Student: The target is a Chryseobacterium group protein containing a photosynthesis system II assembly factor Ycf48/Hcf136-like domain.

Its sequence, possibly just one domain, is: MSQIIKFKENYIRICSTNSSHLLQSTDRGKSWELLFDGTFMMNSIMKIACDDKIILLDSNKGYFISKSGMFWIKYVDLEQIEDLADEN

The starting design, a 91-residue minibinder, is: DSILRNLFLPVLGKSSNPKIRKYMKMYNKEFEKVKGKESLSDKEINYLELLQAMMAVEYLDDAYAMDPDSKVIQSVRKLYKKAYRKIKAQQ

A model of the two together, with the target as the first chain:
């Protein structure tokens, strides 16, 4: 069963059919919509966690943090930042 | 389109839009200040997300101008503008 977290009154989970996607529910799990498509940033989102302020995303490309779930900042890994820049 | 639904730094960095290029320089400058820290402050995270949001909105405004009838562009643009407004309000 995919991990579901609660962040600022919304539910967020990893899509069960595409591990590059995050889904969000604003109606307590009745319906789910695409929150984030991480296909070009990472191949697989493996875990998500949060506190009351930030979301942590553990992926095959390392750790990312976000306050919104839509814009992600690469966390504490200088080598992965340089790899991302080289792909530009 | 998947690219439009994930406007991340490598996609934005290929744009010739002068505003996007300016915001990308500001983003890289701020990121250099904070990289390697064990934790980022709420203010640092919000500013980095705000710069990404500003670039994404500019990119989608350009896409909208090129194809204003695209339902995908219309929908994604509305989503990103809403996200931008929320982040801006947190400043």
């Amino acid at each position: 069963m995919s991990q579901i977290i609660k962040f600022k009154e919304n539910y967020i989970r990893i899509c069960s059919t595409n591990s590059s996607h995050l889904l969000q529910s604003t109606d307590r799990g009745k319906s789910w919509e695409l929150l984030f498509d991480g296909t070009f940033m990472m191949n697989s989102i493996m875990k998500i966690a949060c506190d009351d302020k930030i979301i942590l995303l553990d992926s095959n490309k390392g750790y990312f943090i976000s306050k919104s779930g839509m814009f992600w900042i690469k966390y504490v890994d200088l080598e992965q930042i340089e790899d991302l820049a080289d792909e530009n | 389109d998947s690219i439009l639904r994930n406007l991340f730094l490598p996609v934005l960095g290929k744009s010739s839009n002068p505003k996007i290029r300016k915001y990308m320089k500001m983003y890289n400058k701020e990121f250099e200040k904070v990289k390697g820290k064990e934790s980022l402050s709420d203010k640092e995270i919000n500013y980095l997300e705000l710069l990404q949001a500003m670039m994404a909105v500019e990119y989608l405004d350009d896409a909208y101008a090129m194809d204003p009838d695209s339902k995908v562009i219309q929908s994604v643009r509305k989503l990103y503008k809403k996200a931008y407004r929320k982040i801006k309000a947190q400043q």

Where does it sit?

Tutor: On a surface made mostly of strands and loops. The target offers one stretch from Leu34 to Met41 and another from Ile65 to Gln80, both mixing hydrophobic and charged side chains. Every structure and effect on binding here is computed rather than measured.

Student: What does Glu49Tyr do?

Tutor: The binder's Glu49, in helix 4, lies against target Ser66, Lys67 and Phe71, and hydrogen-bonds to Ser68 and the backbone of Lys67 and Ser68. The mutant is predicted to bind worse, and has no reliable pose. Tyrosine probably cannot reproduce the carboxylate's hydrogen bonds. The starting design remains the parent, meaning the best so far, on which the next mutant is built.

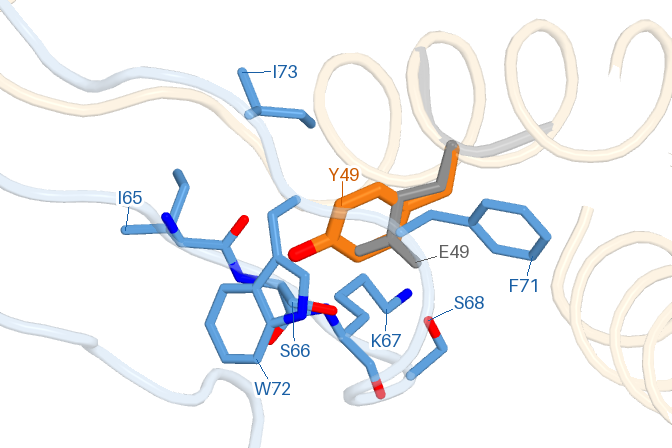
Glu49Tyr overlaid on the parent's pose near target Lys67, Ser68 and Phe71, with the old side chain gray, the new one orange and target residues blue. Here and below, any dashes link polar atoms that lie close in one sampled model; the discussion ignores those that don't recur across predictions.

Student: And Ser2Trp?

Tutor: Ser2, in the binder's opening loop, hydrogen-bonds to target Asp37. Predicted binding is about the same, so the parent stays. Tryptophan finds no lasting contact and the pose shifts: binder Asn6 leaves Asp37, while binder Arg5 meets target Phe40. The gain may offset the losses.

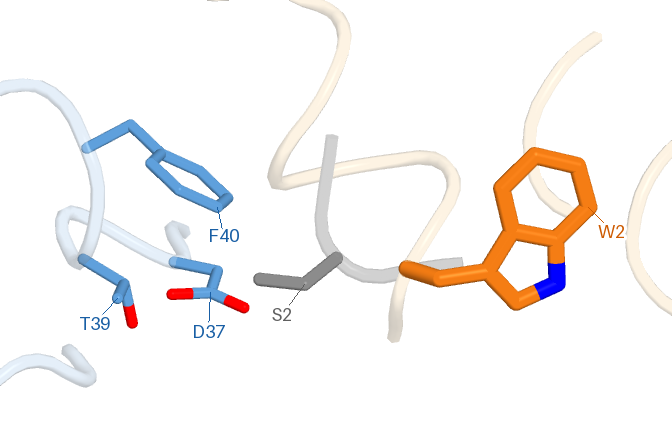
Ser2Trp beside target Asp37, Thr39 and Phe40.

Student: What about Glu38Lys?

Tutor: This binder loop residue hydrogen-bonds through its backbone to target Tyr75. With lysine, the design is predicted to bind far better and becomes the parent. Lys38 rests against target Glu79, forming a salt bridge and a hydrogen bond between backbones. Binder Arg5 also reaches target Leu34, and binder Leu40 gains a backbone hydrogen bond to target Gln80. With Asp77 and Glu79, this part of the target is acidic, so reversing the charge plausibly turns repulsion into attraction.

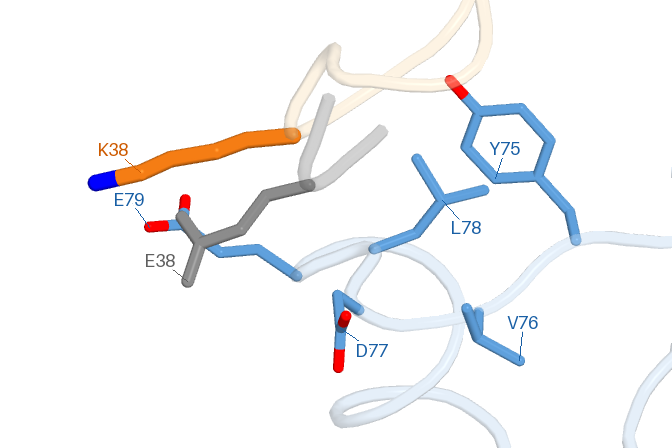
Glu38Lys beside target Tyr75, Asp77 and Glu79.

Student: How does Lys38Phe compare?

Tutor: It replaces the lysine paired with target Glu79, and is predicted to bind worse. Phenylalanine leans on target Asp77 instead, and contacts near the binder's N-terminus rearrange. A neutral ring cannot form the salt bridge, a likely reason for the loss. Lys38 stays.

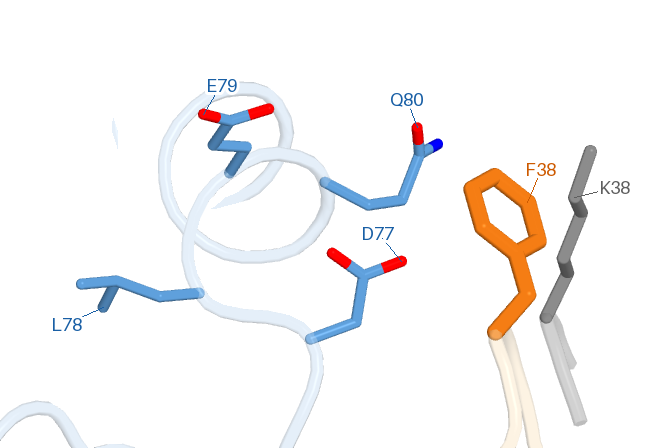
Lys38Phe with target Asp77 through Gln80.

Student: What happens with Tyr27Lys?

Tutor: Tyr27, in binder helix 3, only grazes target Trp72 and Ile73. The mutant is predicted to bind far worse, with no dependable placement on the target. Such light contacts don't explain so large a loss, though the ring may support the binder's own fold.

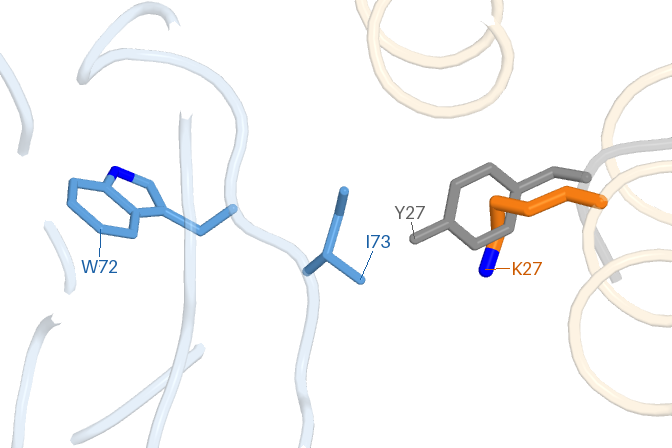
Tyr27Lys overlaid on the parent's pose near target Trp72 and Ile73.

Student: And Leu9Pro?

Tutor: Leu9, in binder helix 2, has no consistent contact with the target. The proline mutant is predicted to bind better and is carried forward. Pro9 merely brushes target Met41, but its neighbours rearrange. Binder Arg5 gains a salt bridge to target Asp37, and binder Leu4 replaces it against target Leu34, while binder Ile3 and Asn6 lose contacts. Proline restricts the backbone, so it may help by positioning this segment.

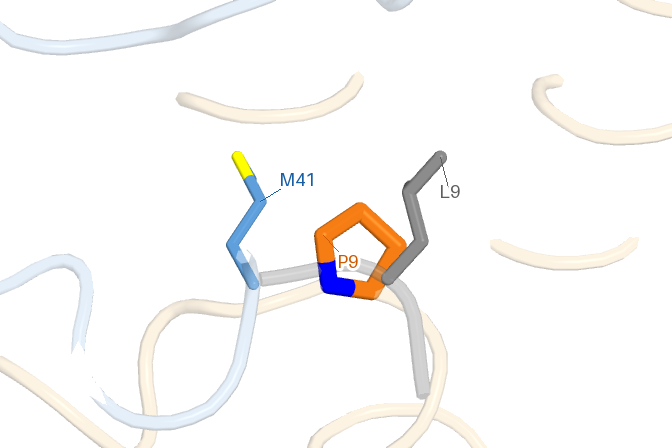
Leu9Pro beside target Met41.

Student: What about Phe8Tyr, next door?

Tutor: Phe8, in a binder loop, sits against target Phe40 and Met41. Predicted binding is essentially unchanged, and the parent is kept. Tyrosine touches the same residues, with some reshuffling elsewhere, so its hydroxyl seems to add little.

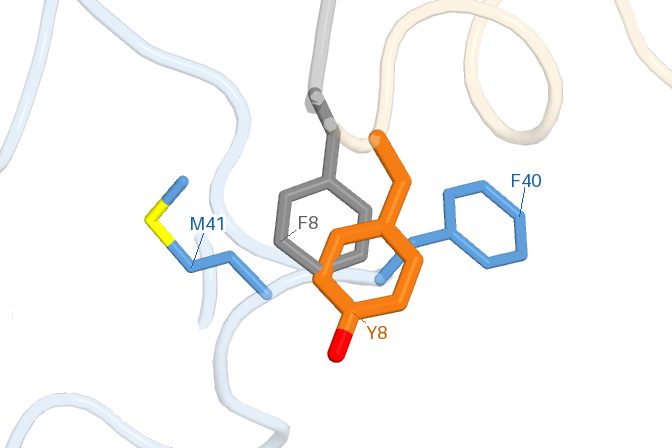
Phe8Tyr with target Phe40 and Met41.

Student: How does Glu49Tyr fare in this parent?

Tutor: Binder Glu49 still touches target Ser66, Lys67 and Phe71, hydrogen-bonding to Ser68 and the Lys67 backbone. Here the mutant is predicted to bind far worse, again without a trustworthy pose. The substitutions acquired elsewhere apparently cannot compensate for losing glutamate.

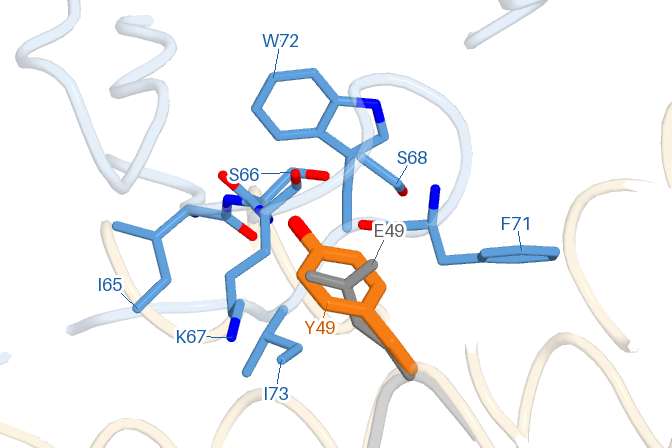
Glu49Tyr overlaid on the parent's pose near target Ser66, Lys67, Ser68 and Phe71.

Student: And Glu49Arg?

Tutor: This replaces the same glutamate at the target's Lys67 and Ser68 loop. The design is predicted to bind far worse, and its position is uncertain. Arginine donates hydrogen bonds where glutamate accepts them, and would bring positive charge near Lys67, so it probably mismatches this loop.

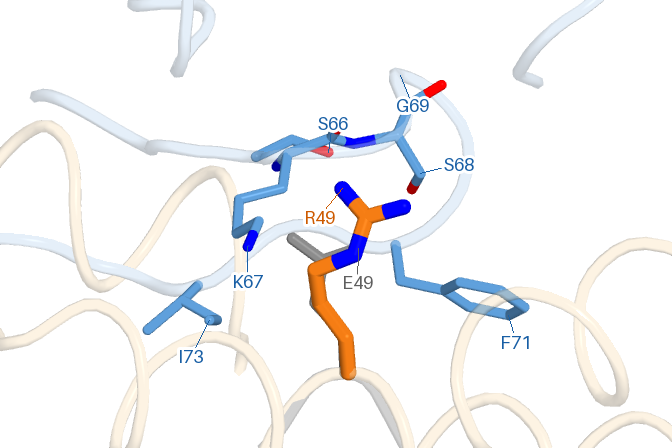
Glu49Arg overlaid on the parent's pose near target Lys67, Ser68 and Phe71.

Student: What does Arg5Val do?

Tutor: Arg5, in binder helix 1, stretches along target Asp37, Thr39 and Phe40, with a salt bridge to Asp37. The prediction is far worse binding. Valine still touches Asp37 and Phe40, but the salt bridge goes, as do binder Ser2's hydrogen bond to Asp37 and binder Ile45's contact with target Ile73. Arginine's reach and charge both seem useful.

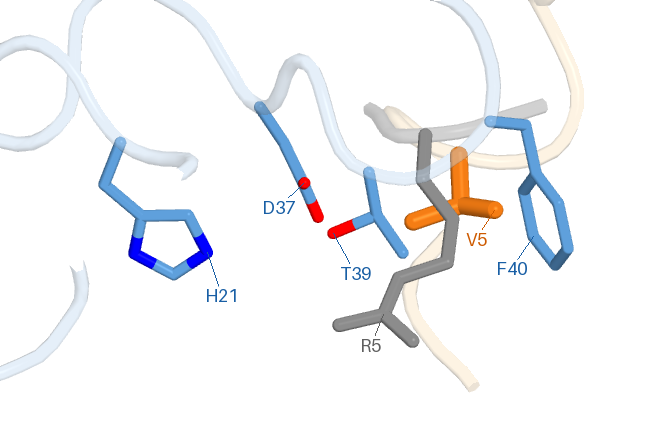
Arg5Val with target His21, Asp37, Thr39 and Phe40.

Student: How about Ala53Tyr?

Tutor: Ala53, in binder helix 4, rests against target Phe71. With tyrosine the design is predicted to bind far worse, and no convincing pose emerges. A large ring probably cannot fit where a methyl group sits.

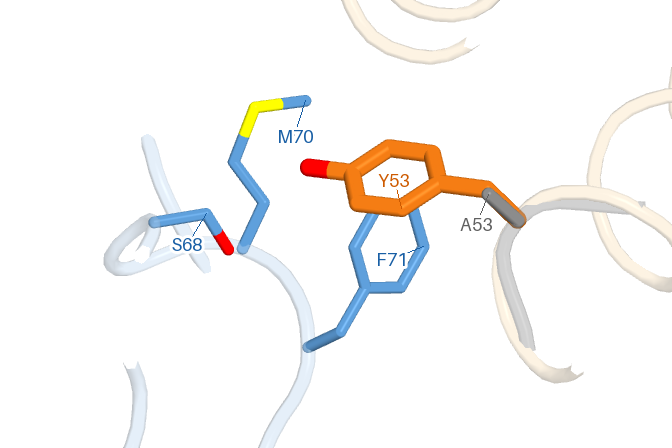
Ala53Tyr overlaid on the parent's pose near target Ser68, Met70 and Phe71.

Student: And Lys38Arg?

Tutor: In this parent, binder Lys38 touches target Asp77 and Glu79, with backbone hydrogen bonds to Tyr75 and Gln80. The mutant is predicted to bind about equally well, so lysine remains. Arginine forms salt bridges with Asp77 and Glu79 and keeps the Tyr75 bond, though not the one to Gln80. Either positive side chain appears to serve.

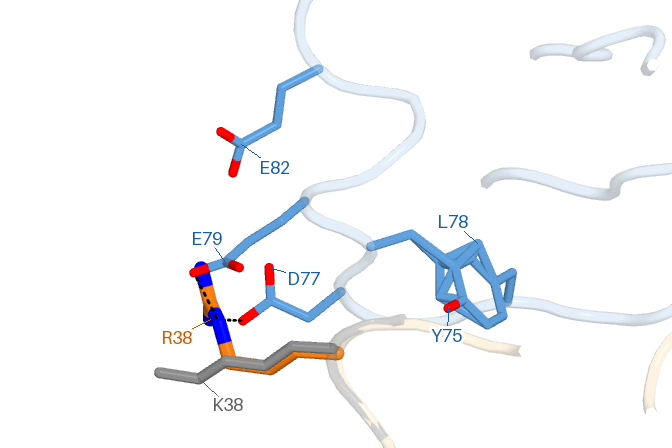
Lys38Arg beside target Tyr75, Asp77 and Glu79.

Student: What happens with Phe8Asn?

Tutor: It removes the binder's ring from target Phe40 and Met41. This mutant is predicted to bind better and becomes the parent. Asn8 nestles against target Gly38, Phe40 and Met41 and hydrogen-bonds to the backbone of Asp37, Phe40 and Met41, while binder Pro9 settles onto Met41. Despite its hydrophobic side chains, this target loop offers polar backbone groups, which a small amide can probably satisfy better than phenylalanine or tyrosine.

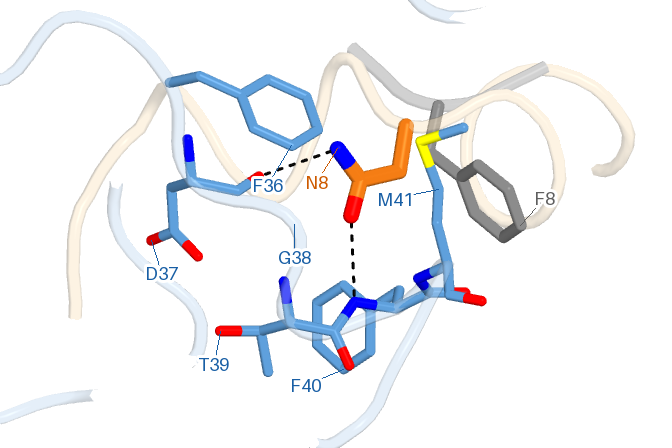
Phe8Asn with target Phe36 through Met41.

Student: What about Glu49Asn?

Tutor: Binder Glu49 retains its hydrogen bonds to target Ser68 and the Lys67 backbone. With asparagine, predicted binding is far worse and the pose is unresolved. Being polar seems insufficient here, since asparagine lacks both glutamate's length and its negative charge.

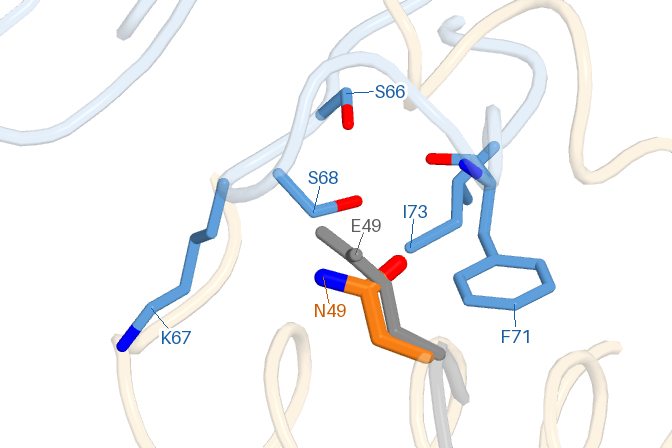
Glu49Asn overlaid on the parent's pose near target Ser66, Lys67 and Ser68.

Student: And Ala53Leu?

Tutor: This enlarges the binder's alanine facing target Phe71. The mutant is predicted to bind worse. Leucine still touches Phe71, and binder Asn46 and Ala56 gain contacts, but binder Leu79 and Ile87 lose target Met70 and Phe71 respectively. The extra bulk may prop helix 5 away, a milder version of the crowding suspected with tyrosine.

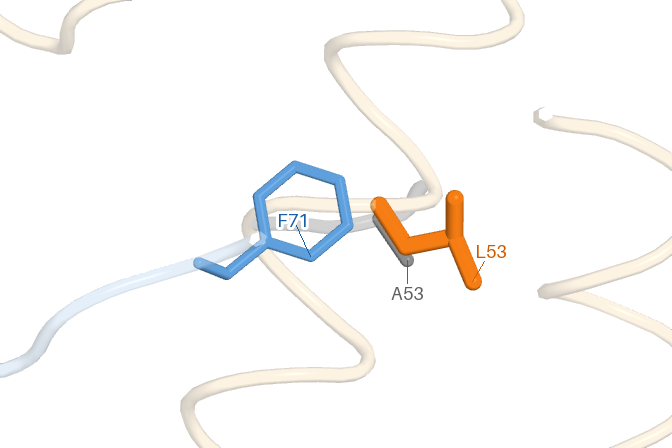
Ala53Leu beside target Phe71.

Student: What does Tyr80Ile do?

Tutor: Tyr80, in binder helix 5, lies against target Met70 and Phe71. The substitution gives far worse predicted binding. Isoleucine makes no persistent target contact, the binder shifts, and its Phe31 loses target Lys74. A shorter, branched side chain probably cannot cover the surface that the ring does.

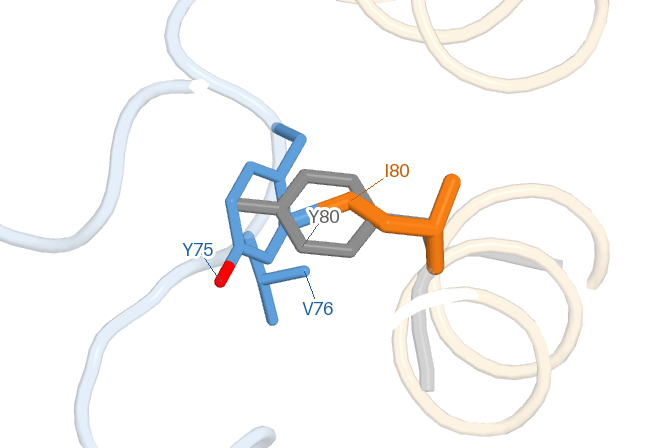
Tyr80Ile, with the parent overlaid on the mutant's pose, near target Tyr75 and Val76.

Student: How about Phe31Met?

Tutor: Phe31, in binder helix 3, touches target Ile73 and Lys74. The mutant is predicted to bind much like the parent, which is retained. Methionine keeps only the Ile73 contact, suggesting that a hydrophobic side chain can serve here without being aromatic.

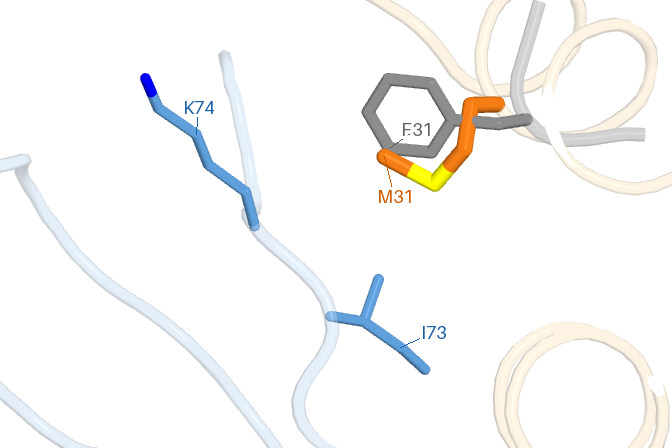
Phe31Met with target Ile73 and Lys74.

Student: And Tyr80Trp?

Tutor: This replaces the binder's tyrosine against target Met70 and Phe71 with a larger aromatic. The design is predicted to bind far worse and cannot be placed with confidence. Taken with isoleucine, this suggests that tyrosine's shape, or perhaps its hydroxyl, matters more than hydrophobicity alone.

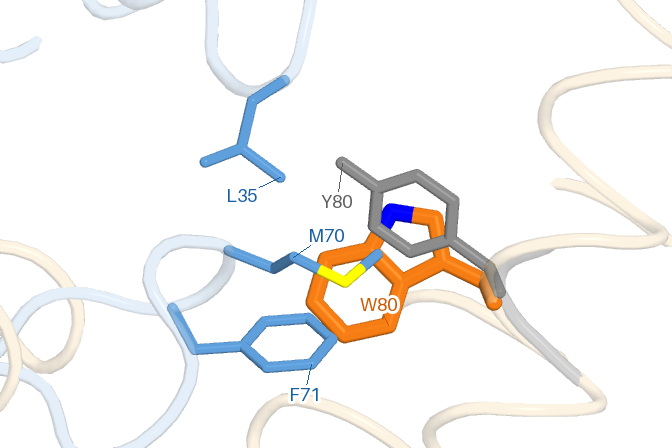
Tyr80Trp overlaid on the parent's pose near target Leu35, Met70 and Phe71.

Student: Which design ranks best overall?

Tutor: The one carrying Glu38Lys, Leu9Pro and Phe8Asn. It is predicted to bind far better than the start, with a confidently modelled interface.

Its sequence is: DSILRNLNPPVLGKSSNPKIRKYMKMYNKEFEKVKGKKSLSDKEINYLELLQAMMAVEYLDDAYAMDPDSKVIQSVRKLYKKAYRKIKAQQ

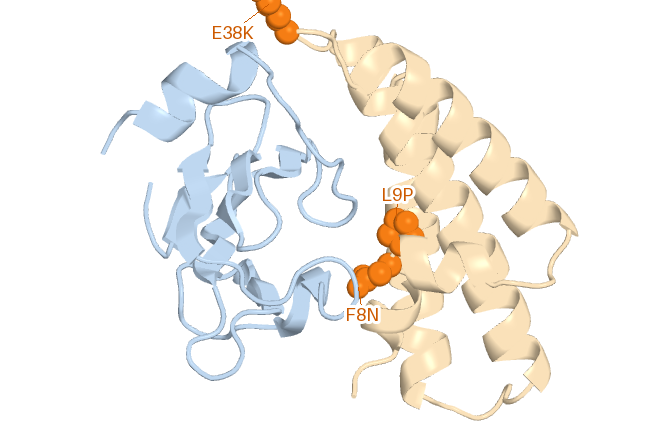
The whole final complex, with the target pale blue, the binder pale orange and side chains that differ from the start as orange spheres.

Student: So what does this target want from a binder?

Tutor: Around the target's Lys67 to Phe71 loop, the predictions favor a close fit: glutamate at binder position 49 for hydrogen bonding, a small alanine at 53 against Phe71, and tyrosine at 80 across Met70 and Phe71. They also favor positive charges facing the target's acids, with arginine at 5 for Asp37 and lysine or arginine at 38 for Asp77 and Glu79. At the target's Asp37 to Met41 stretch, they prefer asparagine at binder position 8 to engage the backbone, with proline beside it.

Binder positions 2 and 31 tolerate the substitutions tried. The predictions argue against replacing the binder's Glu49 or Tyr80, adding bulk at 53, shortening Arg5 to valine, putting glutamate or phenylalanine at 38, or exchanging Tyr27 for lysine, however little that tyrosine touches the target.